The target is a bacterial protein annotated as DNA polymerase subunit beta, and the chain used here may be a single domain of it.

Target sequence: MNRHAIEKLLAAHRAELGALGVRALSVFGSVARNEAGPQSDVDLLVEFEGTADFDRYMDLKFYLEDLLGRRVDLVTRGALRPRLQQIVEREAVRVA

Its binding site centers on a helix with exposed hydrophobic side chains, bordered by mostly acidic residues and by neighboring strand and loop segments. The binder is an 86-residue minibinder.

Starting sequence: KNYFPRLYEEGLINPELLEKLKADPEIAESIEKLKNAGIPMDENGMPALAEPDDKELLDAFGGDEEKAAAFMKKFGEIILAYLQSQ

This is the structural model for those sequences.
Amino acid sequence: MNRHAIEKLLAAHRAELGALGVRALSVFGSVARNEAGPQSDVDLLVEFEGTADFDRYMDLKFYLEDLLGRRVDLVTRGALRPRLQQIVEREAVRVA
Amino acid sequence: KNYFPRLYEEGLINPELLEKLKADPEIAESIEKLKNAGIPMDENGMPALAEPDDKELLDAFGGDEEKAAAFMKKFGEIILAYLQSQ
């Protein structure tokens, strides 16, 4: 599944993402660079409405994995390390 | 909701995570309380939280809702930090 297909699928489920507390969702990493293989994980950056606790994170992670049929590496904006922050600023594409 | 079956399936419940959990003395004490209350432990010494319902967990803390909630919150926070560091 390429970046465009992921963007389209996530846009079609924006209401469900909102119900899970998502304010913004962006793709980065190999999918954002259009370098992902069929087995690649999907790297997603999330901003939650309000507090990002364990339950909300796990609910969203598994919802996205079920939706995309791929393992999702989910990162909150507050957890970005400096190296990853530079990658996100350079290549992240908002998808919801 | 029980996240542990999926966490095990993805290989995220592992000895490295257990080391991080046990490094917190409140978590280590709470794991021992759960073990003594009959909550099953896996091969890594992690409580099998897939099995107890909310009542079983509360009973393991002597009916103390604040203590049970504090444990689950801290347990989840450590797991979340571990997952985001990978």
């Amino acid at each position: 599944m390429n970046r465009h297909a992921i963007e389209k699928l996530l846009a079609a489920h924006r209401a469900e993402l909102g119900a899970l507390g998502v304010r913004a969702l962006s793709v980065f990493g190999s999918v954002a660079r259009n370098e992902a293989g069929p087995q690649s994980d999907v790297d997603l950056l999330v901003e939650f409405e309000g507090t990002a606790d364990f339950d909300r994170y796990m609910d969203l992670k598994f919802y996205l994995e079920d939706l995309l049929g791929r393992r999702v590496d989910l990162v909150t904006r507050g957890a970005l390390r400096p190296r990853l922050q530079q990658i996100v600023e350079r290549e992240a594409v908002r998808v919801a | 909701k029980n996240y542990f079956p999926r966490l095990y399936e993805e290989g995220l419940i592992n000895p490295e995570l257990l080391e991080k959990l046990k490094a917190d003395p409140e978590i280590a004490e709470s794991i021992e309380k759960l073990k003594n209350a009959g909550i099953p432990m896996d091969e890594n010494g992690m409580p099998a939280l897939a099995e107890p319902d909310d009542k079983e967990l509360l009973d393991a803390f002597g009916g103390d809702e604040e203590k049970a909630a504090a444990f689950m919150k801290k347990f989840g926070e450590i797991i979340l930090a571990y997952l985001q560091s990978q």

Every structure and binding outcome described here is computed rather than measured.

The starting design engages the target mainly through two helices. On binder helix 1, Y3 and L7 cover target M58 and F62, while R6 and E10 form salt bridges. On binder helix 5, I79, L80 and L83 together cover target F54 and Y57, and Q84 hydrogen-bonds to target T76. Each trial mutates the best design so far, called the template, and is compared with it.

Trial 1 combines L7->F and L83->I, and the complex is predicted to be far less tight than with the template. In the template, binder L7 rests against target M58 and F62, and binder L83 against Y57 and M58. The variant cannot be placed reliably, so its contacts are unknown. A larger ring or a beta-branched side chain may fit poorly around M58, but the two effects cannot be separated.

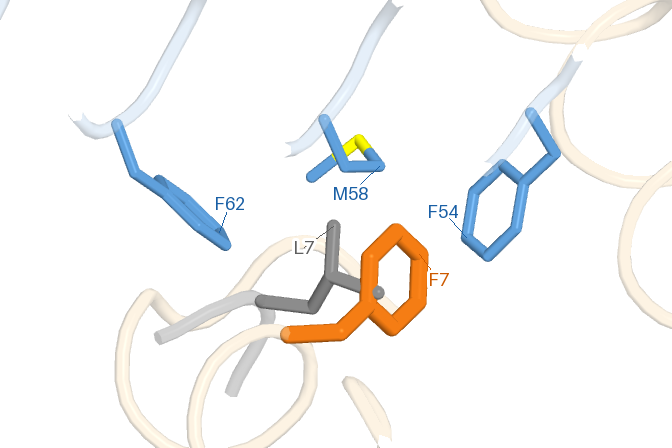
Binder L7->F beside target F54, M58 and F62, with the old side chain in gray, the new one in orange and target residues in blue. These views use one predicted model apiece and draw its polar contacts as dashes; a bond that most other predictions lack is treated as absent in the text.

In trial 2, Y3->F, R6->A and L7->A should, in silico, lower affinity sharply. Binder Y3 hydrogen-bonds to target D55 and D59, R6 pairs with target E65 and D66, and L7 covers target M58 and F62. No dependable binding mode emerges, plausibly because helix 1 gives up a hydroxyl, a positive charge and hydrophobic bulk at once.

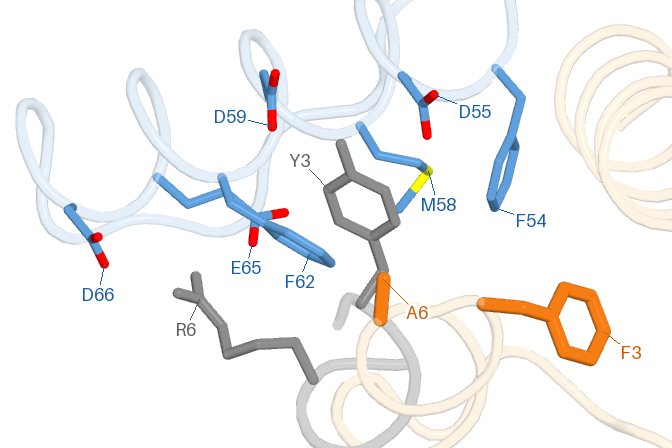
Y3->F and R6->A, overlaid on the template pose, with target D55, D59, F62, E65 and D66.

Trial 3 turns to L7->N, E10->K and I79->V, which are predicted to hurt binding severely. The variant's position is uncertain, but the template suggests possible causes. Asparagine brings a polar amide to target M58 and F62, lysine reverses a charge that pairs with target K61 and R71, and valine has less reach toward target F54.

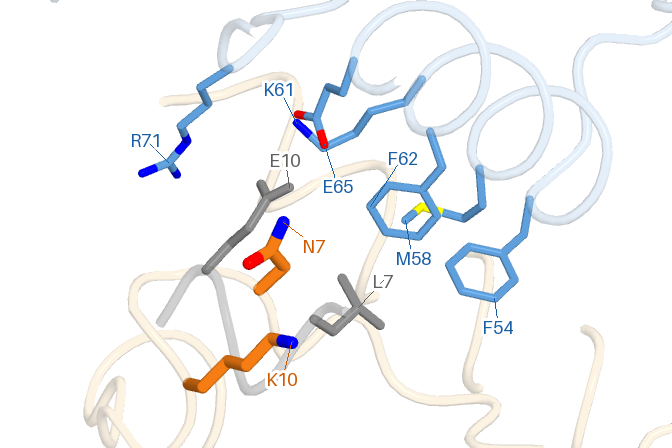
E10->K and L7->N, overlaid on the template pose, with target M58, K61, F62, E65 and R71.

With L7->F and I79->R in trial 4, predicted engagement with the target fades markedly. Both original side chains make hydrophobic contacts, L7 with target M58 and F62 and I79 with target F54, and no reliable arrangement replaces them. Charge beside F54 may be costly, although L7->F, shared with trial 1, could also be responsible.

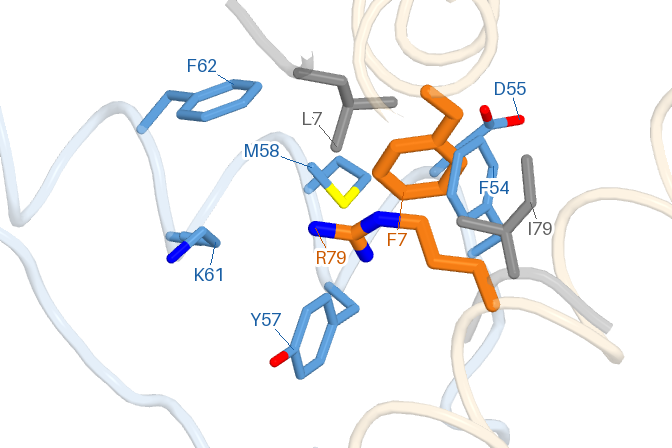
L7->F and I79->R, overlaid on the template pose, with target F54, M58 and F62.

Trial 5 tries I79->L, and modelled binding holds about steady. Leucine lies against target F54 just as isoleucine does, which suggests that this contact tolerates different branching in a hydrophobic side chain of the same size. The starting design remains the template.

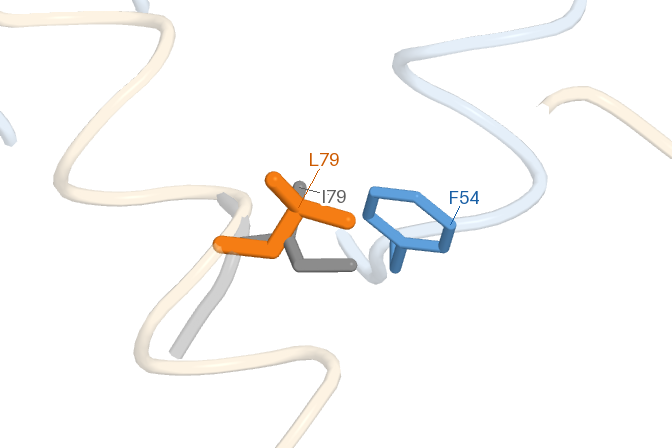
I79->L beside target F54.

The trial 6 mutation, L7->M, is classed by prediction as affinity-enhancing. Leucine contacts target M58 and F62, whereas methionine contacts F54 and M58. Its flexible, unbranched chain may settle more easily into this hydrophobic patch. The gain comes despite the loss of binder E10's salt bridge to target K61 and of binder L83's contact with target M58. The variant becomes the template.

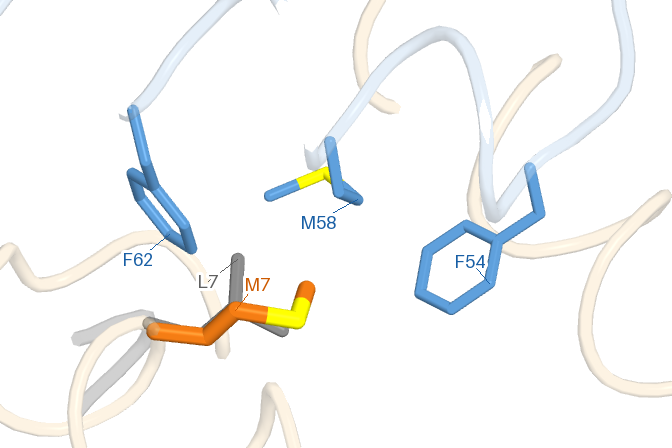
L7->M among target F54, M58 and F62.

Trial 7 pairs R6->L with Q84->L, giving a complex computed to be much looser than the template's. Leucine can reproduce neither the salt bridges from R6 to target E65 and D66 nor glutamine's side-chain hydrogen bonding at target T76. The variant has no well-defined placement, perhaps because both binder helices lose a polar anchor.

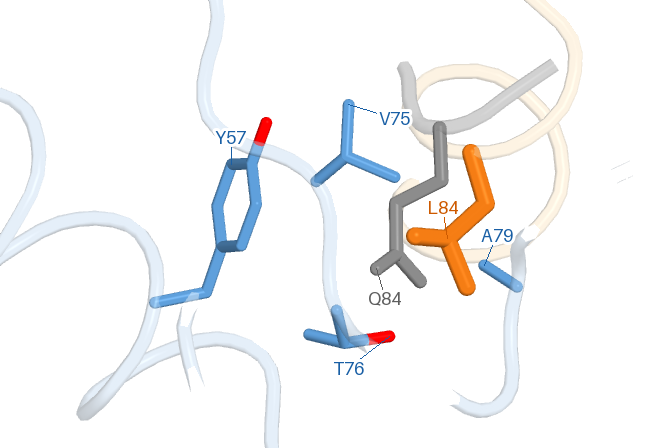
Q84->L, overlaid on the template pose, with target Y57, V75, T76 and A79.

In trial 8, R6->H and L80->P are expected to lower affinity greatly. Histidine is shorter than arginine and mostly neutral, making it a poorer partner for target E65 and D66. Proline replaces a leucine that lies against target D53 and Y57, and it may also distort binder helix 5. Either could explain why no trustworthy complex emerges.

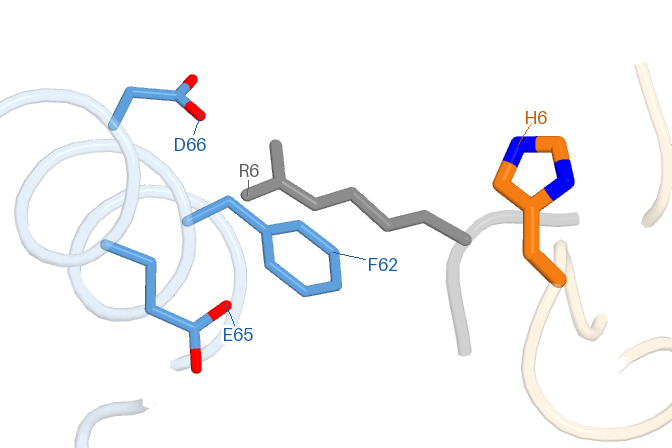
R6->H, overlaid on the template pose, with target F62, E65 and D66.

Trial 9 concerns G76->L, L80->V and Q84->E, which hurt modelled binding badly. Binder G76 only grazes target F54, so there may be little room for leucine. Valine shortens the side chain facing target D53 and Y57, and glutamate removes a hydrogen-bond donor beside target T76. With the variant's placement unresolved, none can be singled out.

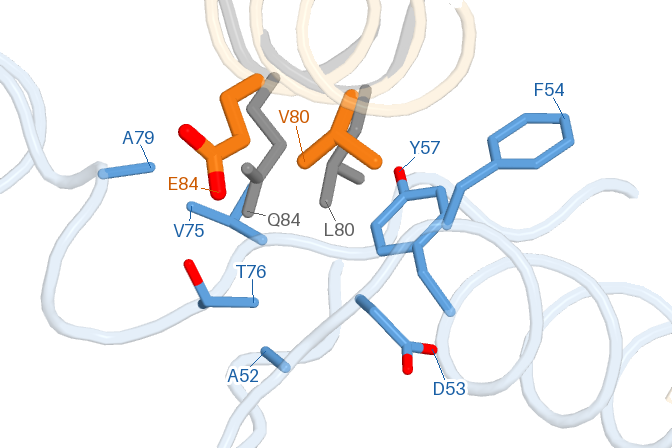
Q84->E and L80->V, overlaid on the template pose, with target D53, F54, Y57, T76 and A79.

With N44->L, F75->L and E77->D in trial 10, predicted engagement intensifies. Binder position 44 lies in a loop and positions 75 and 77 in helix 5, and none touches the target consistently before or after mutation. Elsewhere, binder Q84 loses contact with target Y57. The contacts do not explain the gain, though an effect on the binder's own fold is possible. All three mutations join M7 in the template.

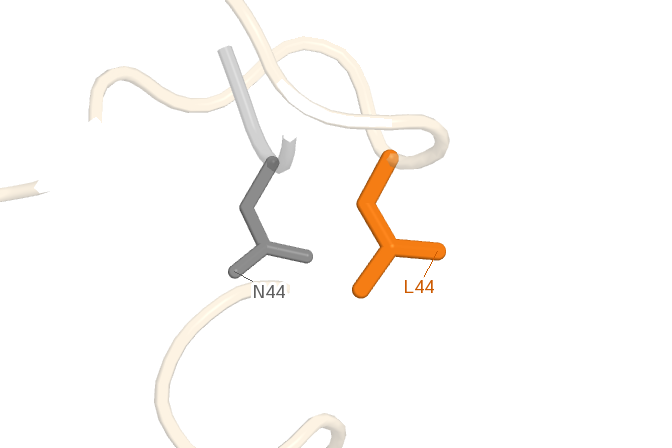
N44->L, with no target residue near enough to be drawn.

Trial 11 tries K1->R and I79->S, and computed binding drops steeply. In the template, binder loop residue K1 forms a salt bridge with target D59, and I79 leans on target F54. The new contacts are uncertain. Because arginine keeps the charge, placing a small polar serine at F54 seems the likelier cause, but neither mutation is tested alone.

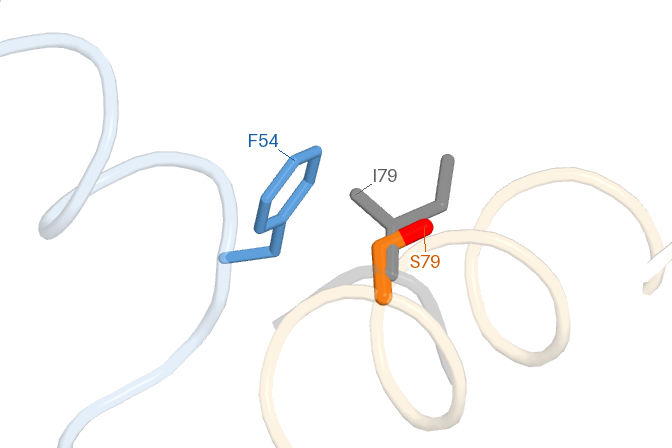
I79->S beside target F54.

The trial 12 pair, M7->Q and L80->F, is predicted to be strongly affinity-reducing. In the current template, binder M7 touches target F54, M58 and F62, and L80 touches target D53 and Y57. The variant finds no convincing fit. Glutamine has roughly methionine's length but is polar, which may be unfavorable in this patch, while phenylalanine may crowd Y57.

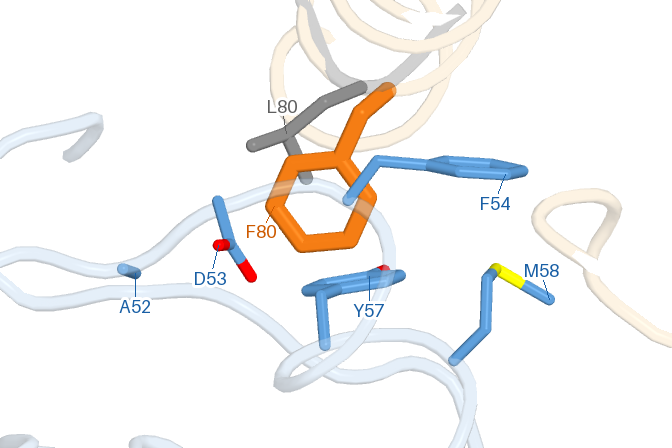
L80->F, overlaid on the template pose, with target D53, F54 and Y57.

Trial 13 introduces E10->R, and the variant is predicted to bind less tightly than the template. Binder E10 sits near the like charge of target E65, but it also lies against target R71, forming a salt bridge and a backbone hydrogen bond. Arginine gives up the R71 contacts and pairs with E65, while binder R6 loses its own bridge to E65. The new salt bridge thus appears to displace an existing one, leaving the loss at R71 uncompensated.

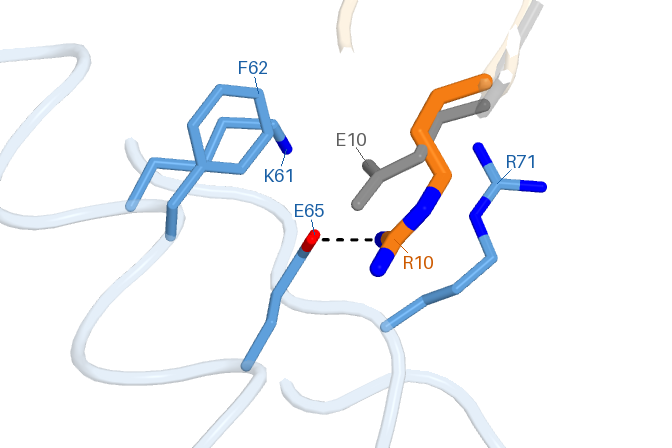
E10->R with target K61, F62, E65 and R71.

In trial 14, Q84->N should, in silico, leave affinity about unchanged. The shorter amide keeps the hydrogen bonds to target T76, including its backbone, and the contact with target A79. Packing against T76 disappears, as does binder M7's contact with target F62, apparently at little cost. The mutation is not adopted in this trial.

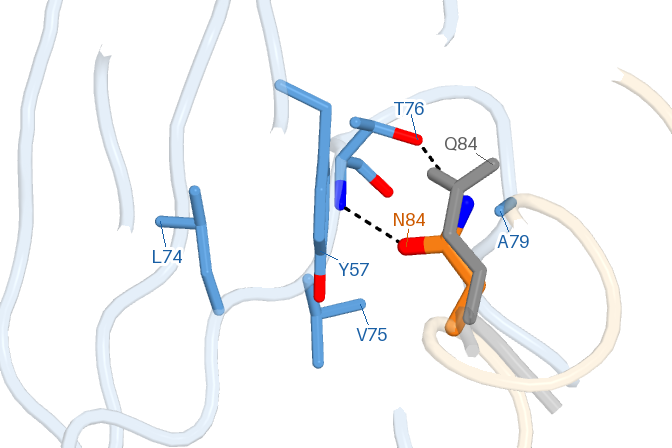
Q84->N with target Y57, V75, T76 and A79.

Trial 15 takes up M7->A and L80->M, which are expected to hurt binding substantially. Alanine is probably too small to span target F54, M58 and F62 as M7 does. Methionine at position 80 stays hydrophobic but may fit target D53 and Y57 differently from leucine. No reliable complex is available to distinguish these effects.

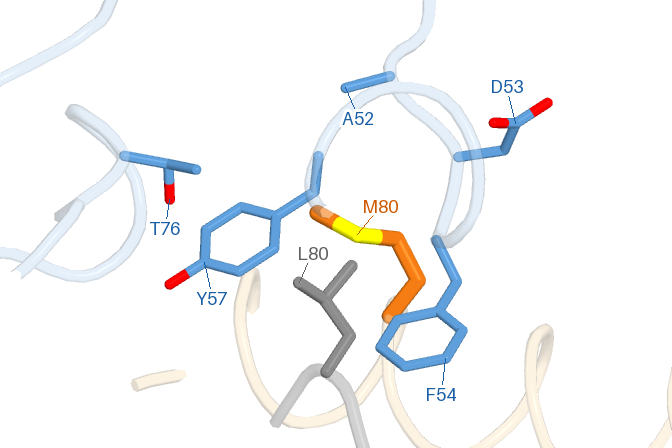
L80->M with target D53, F54 and Y57.

With R6->E and L12->F in trial 16, modelled engagement fades drastically. Glutamate puts a negative charge where R6 pairs with target E65 and D66, so repulsion is a plausible cause. Binder loop residue L12 rests on target K61, and a bulkier ring there could also contribute. The variant's own contacts cannot be assigned.

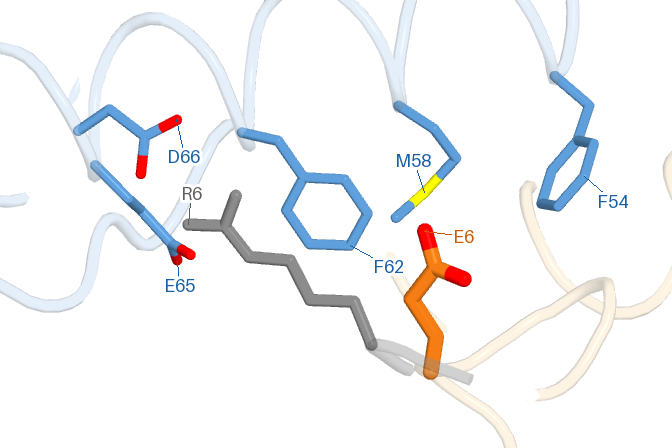
R6->E, overlaid on the template pose, with target F62, E65 and D66.

Trial 17 tries A48->N with Q84->N, and predicted binding rises. Binder N84 again keeps the hydrogen bonds to target T76 and the contact with A79, without glutamine's packing on T76. Since Q84->N alone is about neutral on the same template, the gain appears to depend on A48->N, alone or together with N84. Binder position 48 lies in a loop with no persistent target contact in either form, so the mechanism is unexplained. Both mutations enter the template.

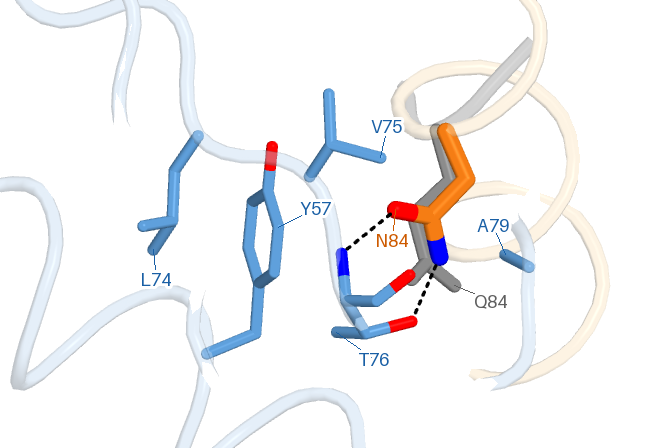
Q84->N beside target Y57, L74, V75, T76 and A79.

The trial 18 pair, Y3->M and R6->L, is computed to be strongly affinity-reducing. Binder Y3 spreads across target F54, D55, M58, D59 and F62, hydrogen-bonding to D59 and the D55 backbone. Methionine lacks both its ring and its hydroxyl. Leucine at position 6 might still meet target F62 but cannot pair with E65 or D66. These combined losses may explain why the variant has no settled position.

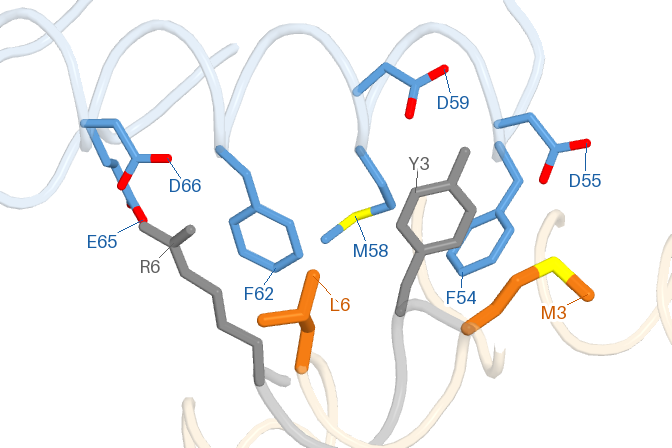
Y3->M and R6->L, overlaid on the template pose, with target F54, D55, M58, D59, F62, E65 and D66.

The best design overall comes from trial 17 and carries L7->M, N44->L, A48->N, F75->L, E77->D and Q84->N. It is predicted to bind far better than the starting design, and its interface is modelled with confidence.

Final sequence: KNYFPRMYEEGLINPELLEKLKADPEIAESIEKLKNAGIPMDELGMPNLAEPDDKELLDAFGGDEEKAAAFMKKLGDIILAYLNSQ

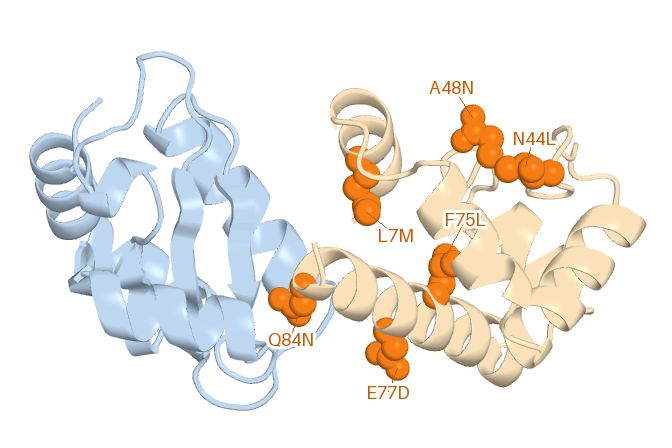
The whole final complex, with the target in pale blue, the binder in pale orange and side chains that differ from the start as orange spheres.

For this target, the predictions favor hydrophobic cover over F54, Y57, M58 and F62, surrounded by matched polar contacts. On binder helix 1, they favor tyrosine at position 3 for packing and hydrogen bonds at target D55 and D59, and arginine at 6 for target E65 and D66, although both are varied only in combinations. Single mutations support methionine over leucine at 7, against target F54 and M58, and glutamate over arginine at 10, facing target R71. Binder L12 adds a contact with target K61.

On binder helix 5, the predictions favor isoleucine or leucine at 79 against target F54, leucines at 80 and 83 against target Y57, and an amide of either length at 84 for target T76. Positions away from the interface can also improve predicted binding. The combinations to avoid, on this evidence, are those that remove the tyrosine at 3 or the positive charge at 6, put small, polar or aromatic residues at 7, make 79 polar or charged, or replace the leucine at 80.